Tuning a minibinder against a DUF1659 protein

The starting design was a helical minibinder of 84 residues, modelled lying across helices, strands and loops of a DUF1659 domain-containing protein from Bacillota. All structures and outcomes here are model predictions, and experiments might show something different.

Target sequence: MSTYTLRRSCRLIDERKNKLDVEYFLIEEFSLKEQCKTYGIKVETRENGKLTDTCSVSDVSVKQDEAIYILEKMADYEVTAVTARDVIEDMAL

Starting binder: MERKEIIRIILDFFEYISETGKKSQIRSSLEKFAEENPELMKAIGRSLPKSEIYALRAYANILMIGDPEERKKAIEKLKELLEE

Here is the predicted structure of the unmutated complex.
Amino acid sequence: MSTYTLRRSCRLIDERKNKLDVEYFLIEEFSLKEQCKTYGIKVETRENGKLTDTCSVSDVSVKQDEAIYILEKMADYEVTAVTARDVIEDMAL
Amino acid sequence: MERKEIIRIILDFFEYISETGKKSQIRSSLEKFAEENPELMKAIGRSLPKSEIYALRAYANILMIGDPEERKKAIEKLKELLEE
């Protein structure tokens, strides 16, 4: 069972004049592999109100504050769903 | 202007400011570059796929406000785009 909590959002205009709404969710779930609660990140991108892209990365960290830190940096950088996995993987190294 | 040329120009500039620029000057350097190169900015929107345009936006923001390790990784990711 996974819990998704909306933590941040941002709104921007892309180079093609689309209105983008990007939402960043903290994923909380029990990992049977890790035998503990882990935290992940989900990013949803809406273009002109329509959900167009989503990215979910489970098990980013066993520490909630570390996952939230990464999530908040992604929001500060305006990372969209299509780029999110690459950015998360670079930050969680 | 073709995709690889656009990415090469952007990469060369990002490497230059990340290696030689002071943190306080990176934002103004990025803004000046965009202002001085309007045809490049148009070419980005015309010639690059959406995923690359959004990636470049994220990497530019990382250069402006990210830490040195994050900037280094952003440059590495841009180099990977060029090799495609």

The binder's fourth helix ran along the site. Its Lys50 paired with the target's Glu47 and Asp53, its Tyr54 lay against target Asp14, Leu20, Thr80 and Val82, and its Arg57 reached target Glu15 and Glu78. Further along, binder Asn61, Ile62 and Ile65 gathered around the target's Tyr77. The fifth helix met target Lys73, Tyr77 and Asp90, while a binder loop touched target Arg16. Every mutation below was made in the binder, on the best design so far.

The L48A variant was compared with the starting design, and its predicted binding was far worse. Binder Leu48, in the loop before the fourth helix, had hydrogen-bonded to target Arg16 through its backbone. With alanine, the binder could not be placed reliably. Alanine has the same backbone, so the larger side chain may have been holding the loop in shape.

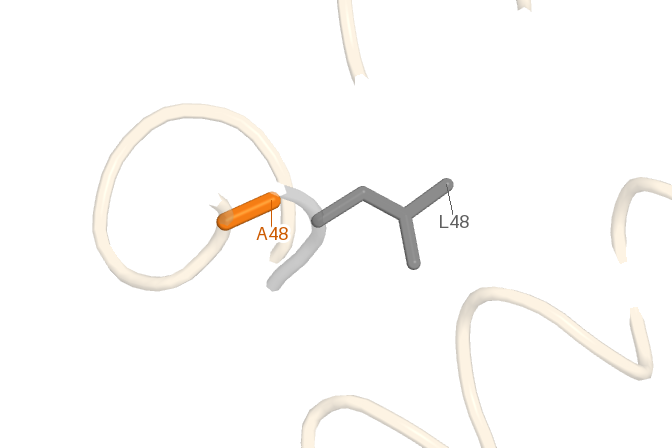
L48A, with no target residue near enough to draw; close-ups show the old side chain in gray, the new in orange and target residues in blue. In every panel, a dashed line is a polar contact in that particular model; the text follows the consensus of the predictions, so the two can differ.

With K77R, the binder was predicted to grip the target better. Lys77, on the binder's fifth helix, had formed a salt bridge with target Asp90. Arginine kept it, added bridges to target Asp86 and Glu89, and hydrogen-bonded to the Asp86 backbone. Its broad charged tip probably suited this acidic cluster, although binder Arg57 lost its bridge to target Glu78. K77R was carried forward.

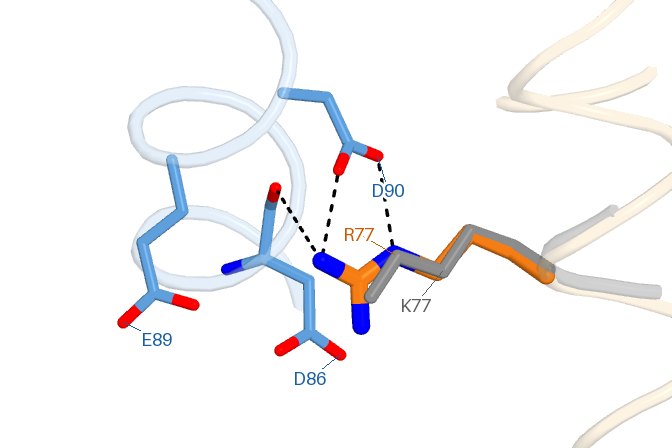
K77R beside target Asp86, Glu89 and Asp90.

Swapped into the best design so far, I53N/Y54N severely impaired modelled binding. Binder position 53 still rested against target Glu15. Asn54 still touched target Thr80 and Val82, but lacked the tyrosine's contact with Leu20 and its hydrogen bonds to Asp14 and Glu47. Losing the ring is a plausible cause, though the two mutations were not tested separately.

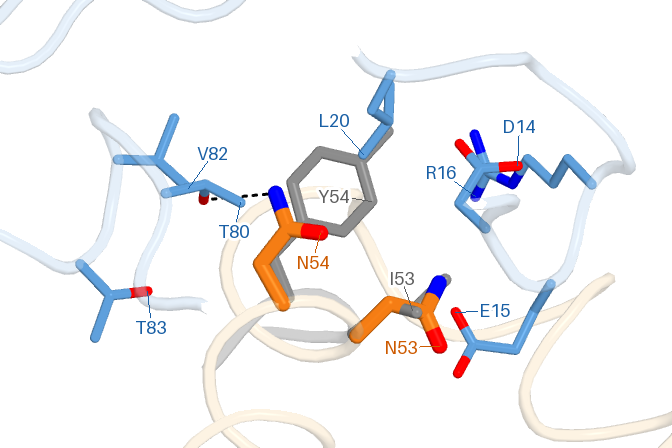
I53N/Y54N with target Asp14, Glu15, Arg16, Leu20, Thr80, Val82 and Thr83.

P49V was modelled next, and it appeared to weaken binding greatly. Binder Pro49 had no lasting contact with the target, yet valine left the complex without a dependable arrangement. Proline restricts the backbone, and here it may have set the turn into the fourth helix.

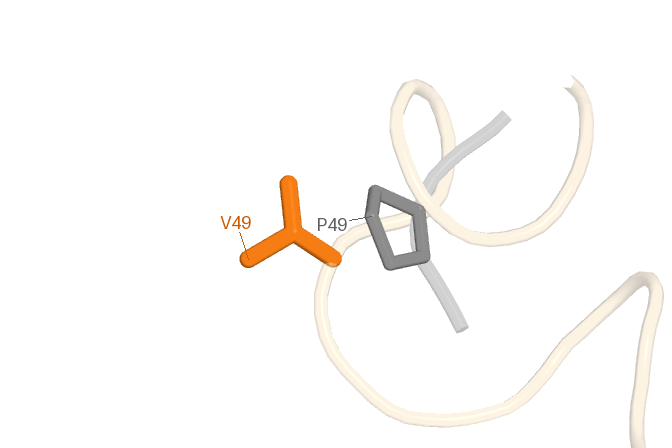
P49V overlaid on the earlier design's pose, with no target residue close enough to show.

The I65P variant showed much poorer predicted binding. Binder Ile65 had rested on target Asp76 and Tyr77, and with proline no convincing complex emerged. Proline lacks the backbone hydrogen that helices rely on, so it probably distorted the end of the fourth helix.

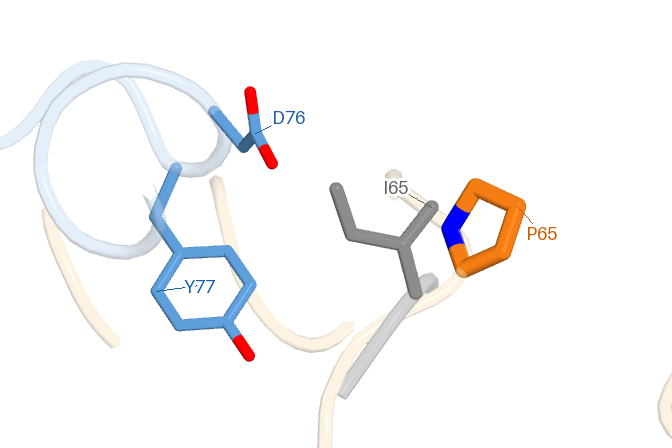
I65P superimposed on the earlier pose, near target Asp76 and Tyr77.

The R57K mutant was expected to bind less avidly than the best design so far. Binder Arg57 had lain against target Leu12 and paired with Glu15, whereas lysine only grazed Ile13, Asp14 and Glu15. Binder Lys50 also lost its bridge to target Asp53. The charge was unchanged, which suggests that arginine's reach and flat tip mattered.

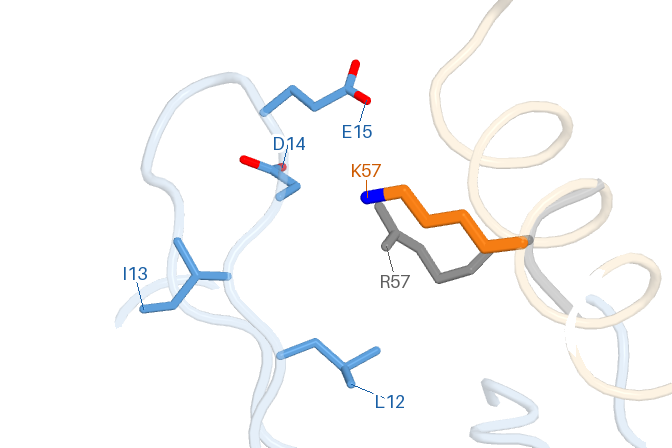
R57K alongside target Leu12, Ile13, Asp14 and Glu15.

Set against the best design so far, I65F/R77F was predicted to bind far worse. No trustworthy placement was found. One ring may have crowded target Asp76 and Tyr77, while the other replaced the binder arginine that had paired with the acidic cluster. Either or both could have been responsible.

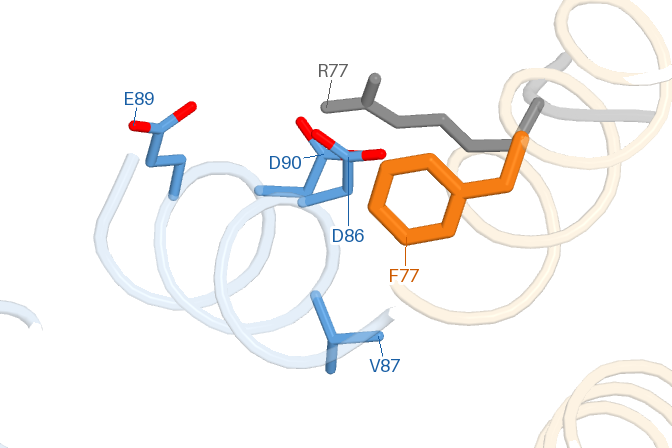
The R77F half of the pair, with target Asp86, Val87, Glu89 and Asp90.

With Y54R, the binder's computed grip was much worse. Binder Tyr54 had covered target Leu20, Thr80 and Val82, and arginine gave no settled binding mode. Despite the acids nearby, a flexible charged chain was probably a poor substitute for a ring on this largely nonpolar patch.

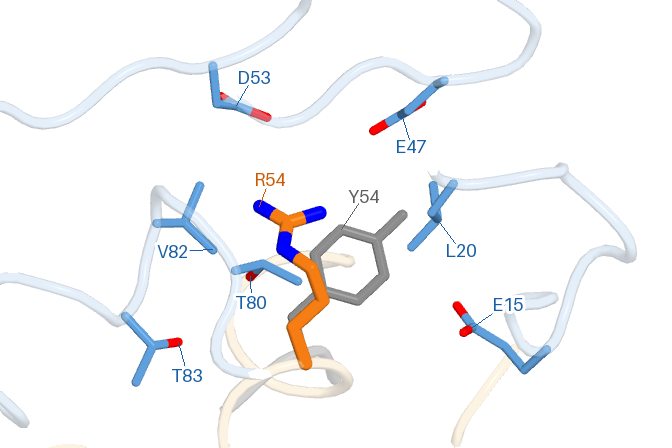
Y54R laid onto the earlier pose, amid target Glu15, Leu20, Glu47, Asp53, Thr80, Val82 and Thr83.

Introducing A58P sharply reduced predicted binding. Binder Ala58 had fitted against target Val79, and the proline variant's position on the target was uncertain. In the middle of the fourth helix, proline likely disturbed the backbone supporting the contacts on either side.

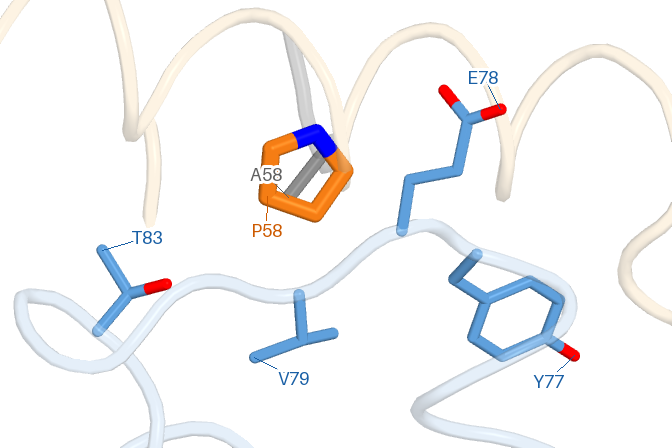
A58P near target Tyr77, Glu78, Val79 and Thr83.

When I65E/R77L was modelled, it appeared to impair binding heavily. The binder could not be docked with confidence. Its Glu65 would have brought a negative charge next to target Asp76, and its Leu77 could form no salt bridges with the acidic cluster. This variant could not apportion the loss between them.

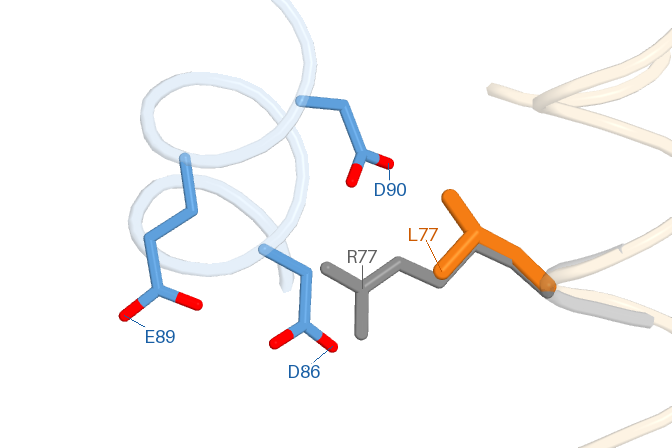
R77L from this pair, overlaid on the earlier pose by target Asp86, Glu89 and Asp90.

The Y54F variant showed essentially unchanged binding in the prediction. Binder Phe54 gave up the hydrogen bonds to target Asp14 and Glu47 but stayed on Leu20, Thr80 and Val82. Together with the asparagine and arginine variants, this suggested that the ring mattered more than its hydroxyl. Tyrosine was retained.

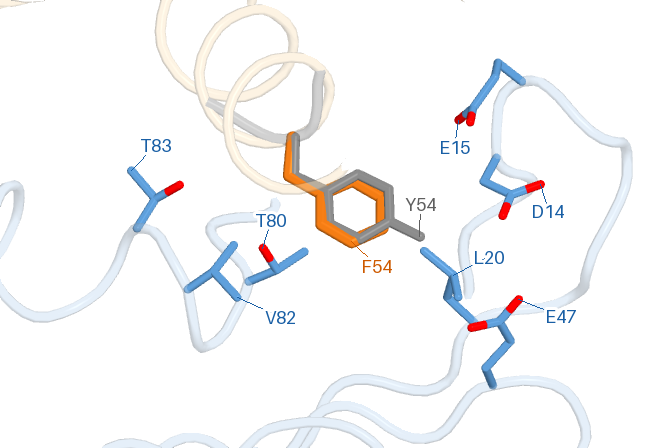
Y54F among target Asp14, Glu15, Leu20, Glu47, Thr80, Val82 and Thr83.

The I62L/R77F mutant was predicted to bind far less avidly. Binder Ile62 had leaned on target Tyr77, and binder Arg77 had held the acidic cluster, but no reliable complex formed once both were replaced. Both variants containing Phe77 fared badly, which casts suspicion on it, though each carried another mutation.

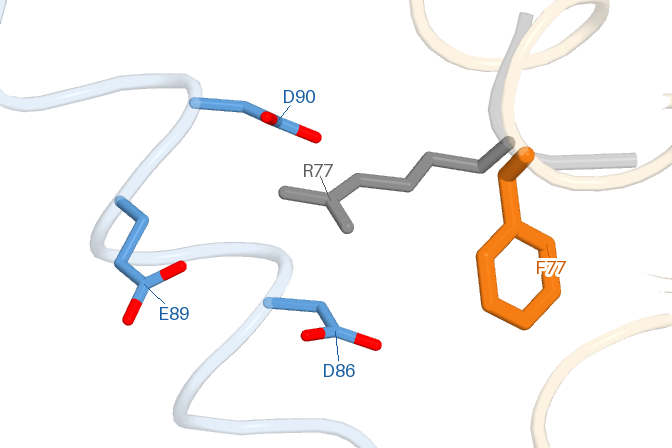
R77F superimposed on the earlier pose, facing target Asp86, Glu89 and Asp90.

The S51R variant was weighed against the best design so far, and its computed binding was better. Near the start of the binder's fourth helix, serine and arginine both touched target Val82, so the contacts did not explain the gain. Extra positive charge may have helped near an acidic surface. S51R was kept.

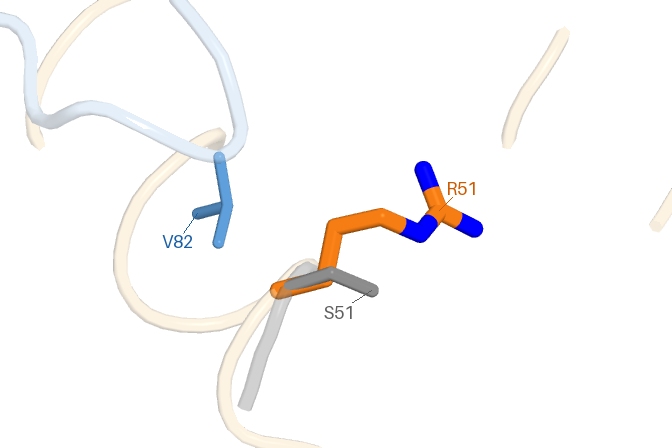
S51R next to target Val82.

With A55L/I65L, the binder was expected to hold the target more tightly. Binder Ala55 had only brushed target Thr83, whereas leucine settled against it, and binder Leu65 kept the contacts with target Asp76 and Tyr77. Binder Arg51 moved from target Val82 into a salt bridge with Asp86, while binder Tyr54 lost its bond to target Glu47 and binder Ala58 left target Val79. Fuller packing may have helped, but neither mutation can be credited alone. Both were carried forward.

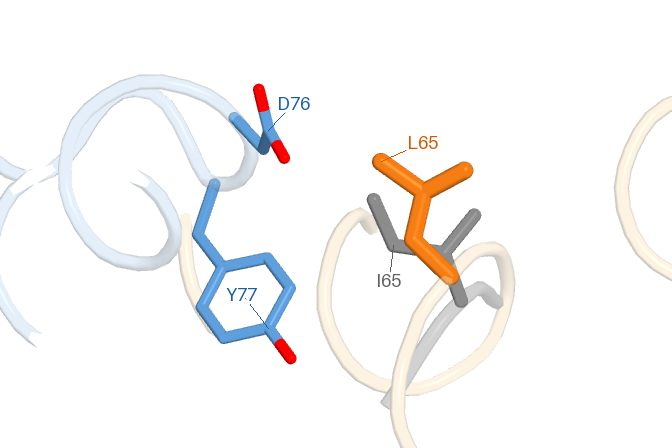
The I65L half of the pair against target Asp76 and Tyr77.

Placed in this updated design, L48M greatly weakened modelled binding. The binder's backbone hydrogen bond to target Arg16 disappeared, as did the contacts of binder Ile44 with target Glu15 and binder Leu65 with target Asp76. Since alanine had also fared badly, the loop seemed to need leucine's branched shape as well as its bulk.

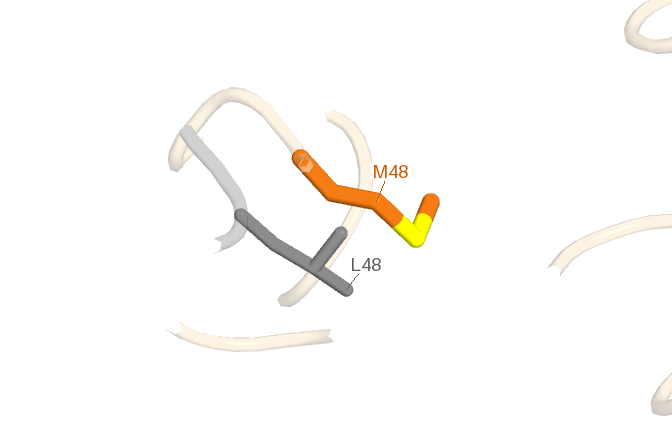
L48M, with no target residue within drawing distance.

In the model, R51F/R57Q appeared to damage binding severely. Binder Arg51 had paired with target Asp86, and binder Arg57 with target Glu15 and Glu78. Neither neutral replacement could form a salt bridge, and no credible placement remained. Lost charge pairing is a likely reason, though each position's share is unknown.

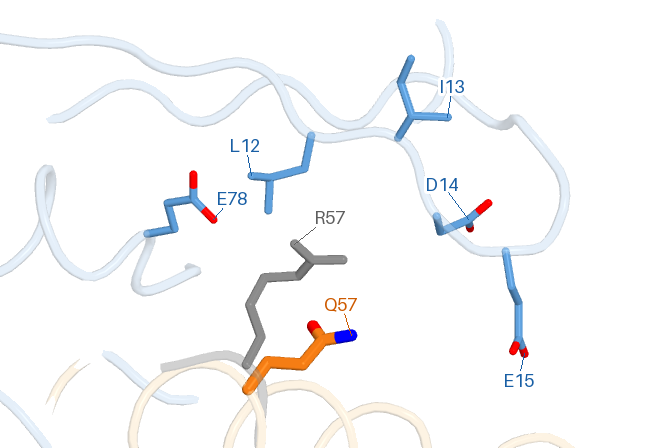
R57Q from this pair, with target Leu12, Ile13, Asp14, Glu15 and Glu78.

The P49A variant showed far poorer computed binding. Binder Pro49 had only skimmed target Arg16, but with alanine, binder Leu48 lost its hydrogen bond to that residue, and binder Ile44 and Arg57 lost their contacts with target Glu15. As with valine, the likely explanation was that proline had organized its neighbours.

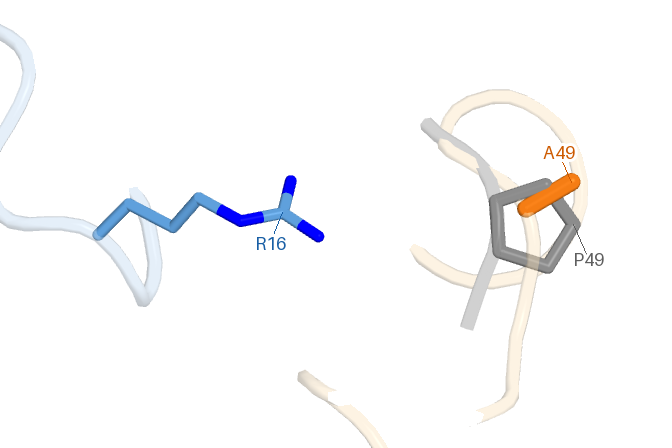
P49A near target Arg16.

The E76S/R77L mutant was expected to bind about as well as the best design so far. Binder position 76 made no sustained target contact either way. Binder Arg77, by now bridging only to target Asp90, gave way to a leucine resting on Asp90 and Met91, and binder Ile62, Glu70 and Lys73 also reached target Met91. Nonpolar contact may have offset the lost salt bridge, so arginine was apparently not essential in this setting. The pair was not adopted.

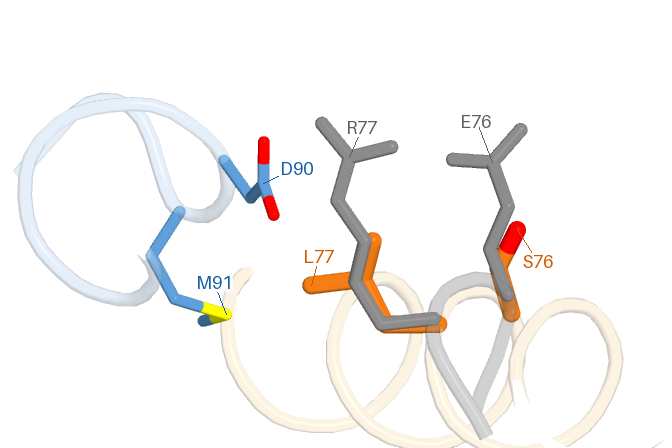
E76S/R77L with target Asp90 and Met91.

The L55F variant was compared with the best design so far, and its predicted binding was far worse. Binder Phe55 kept target Thr83 and reached Asp86, and binder Tyr59 gained a hydrogen bond to target Asp90. However, binder Ile44, Asn61 and Leu65 lost contacts with target Glu15, Glu78 and Asp76, respectively. The larger ring may have shifted the binder, gaining locally at the expense of the wider fit.

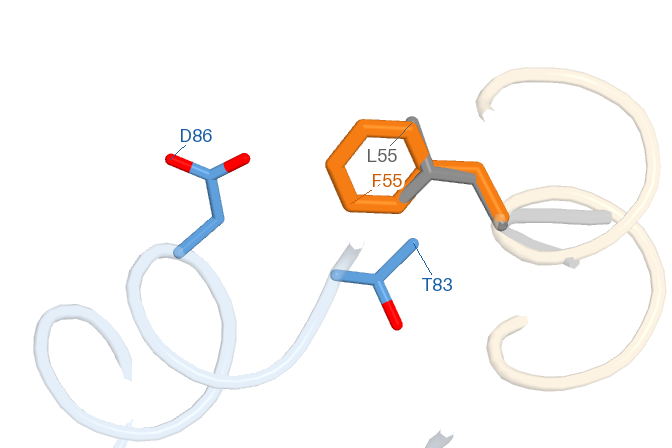
L55F beside target Thr83 and Asp86.

The best design overall carried S51R/A55L/I65L/K77R. It was predicted to bind far better than the starting design, with a confidently modelled interface.

Final binder: MERKEIIRIILDFFEYISETGKKSQIRSSLEKFAEENPELMKAIGRSLPKREIYLLRAYANILMLGDPEERKKAIERLKELLEE

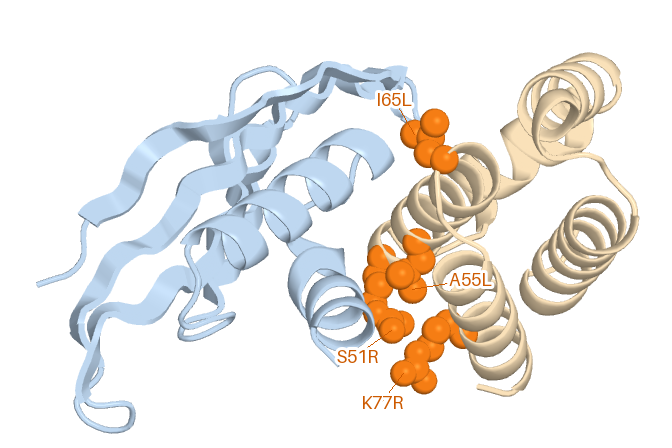
The final complex, with the target in pale blue, the binder in pale orange and side chains that differ from the start as orange spheres.

For this target, the predictions favor an unbroken fourth helix that combines nonpolar packing with positive charge. They call for an aromatic ring at binder position 54, tyrosine or phenylalanine, over target Leu20, Thr80 and Val82. They prefer arginine at 57, by target Glu15 and Glu78, and at 51, by target Asp86, with binder Lys50 facing target Glu47 and Asp53. Medium-sized aliphatic side chains suit position 55, against target Thr83, and positions 62 and 65, around target Tyr77. At binder position 77, arginine was favored over lysine beside target Asp90, though leucine was tolerated in one pairing.

The predictions also favor keeping binder Leu48 and Pro49, which seem to shape the loop that meets target Arg16. They argue against proline at 58 or 65, a charged or small polar replacement for the ring at 54, lysine at 57 and phenylalanine at 55. Phenylalanine at 65 or 77 and glutamate at 65 also looked unfavorable, but were only tried alongside other mutations.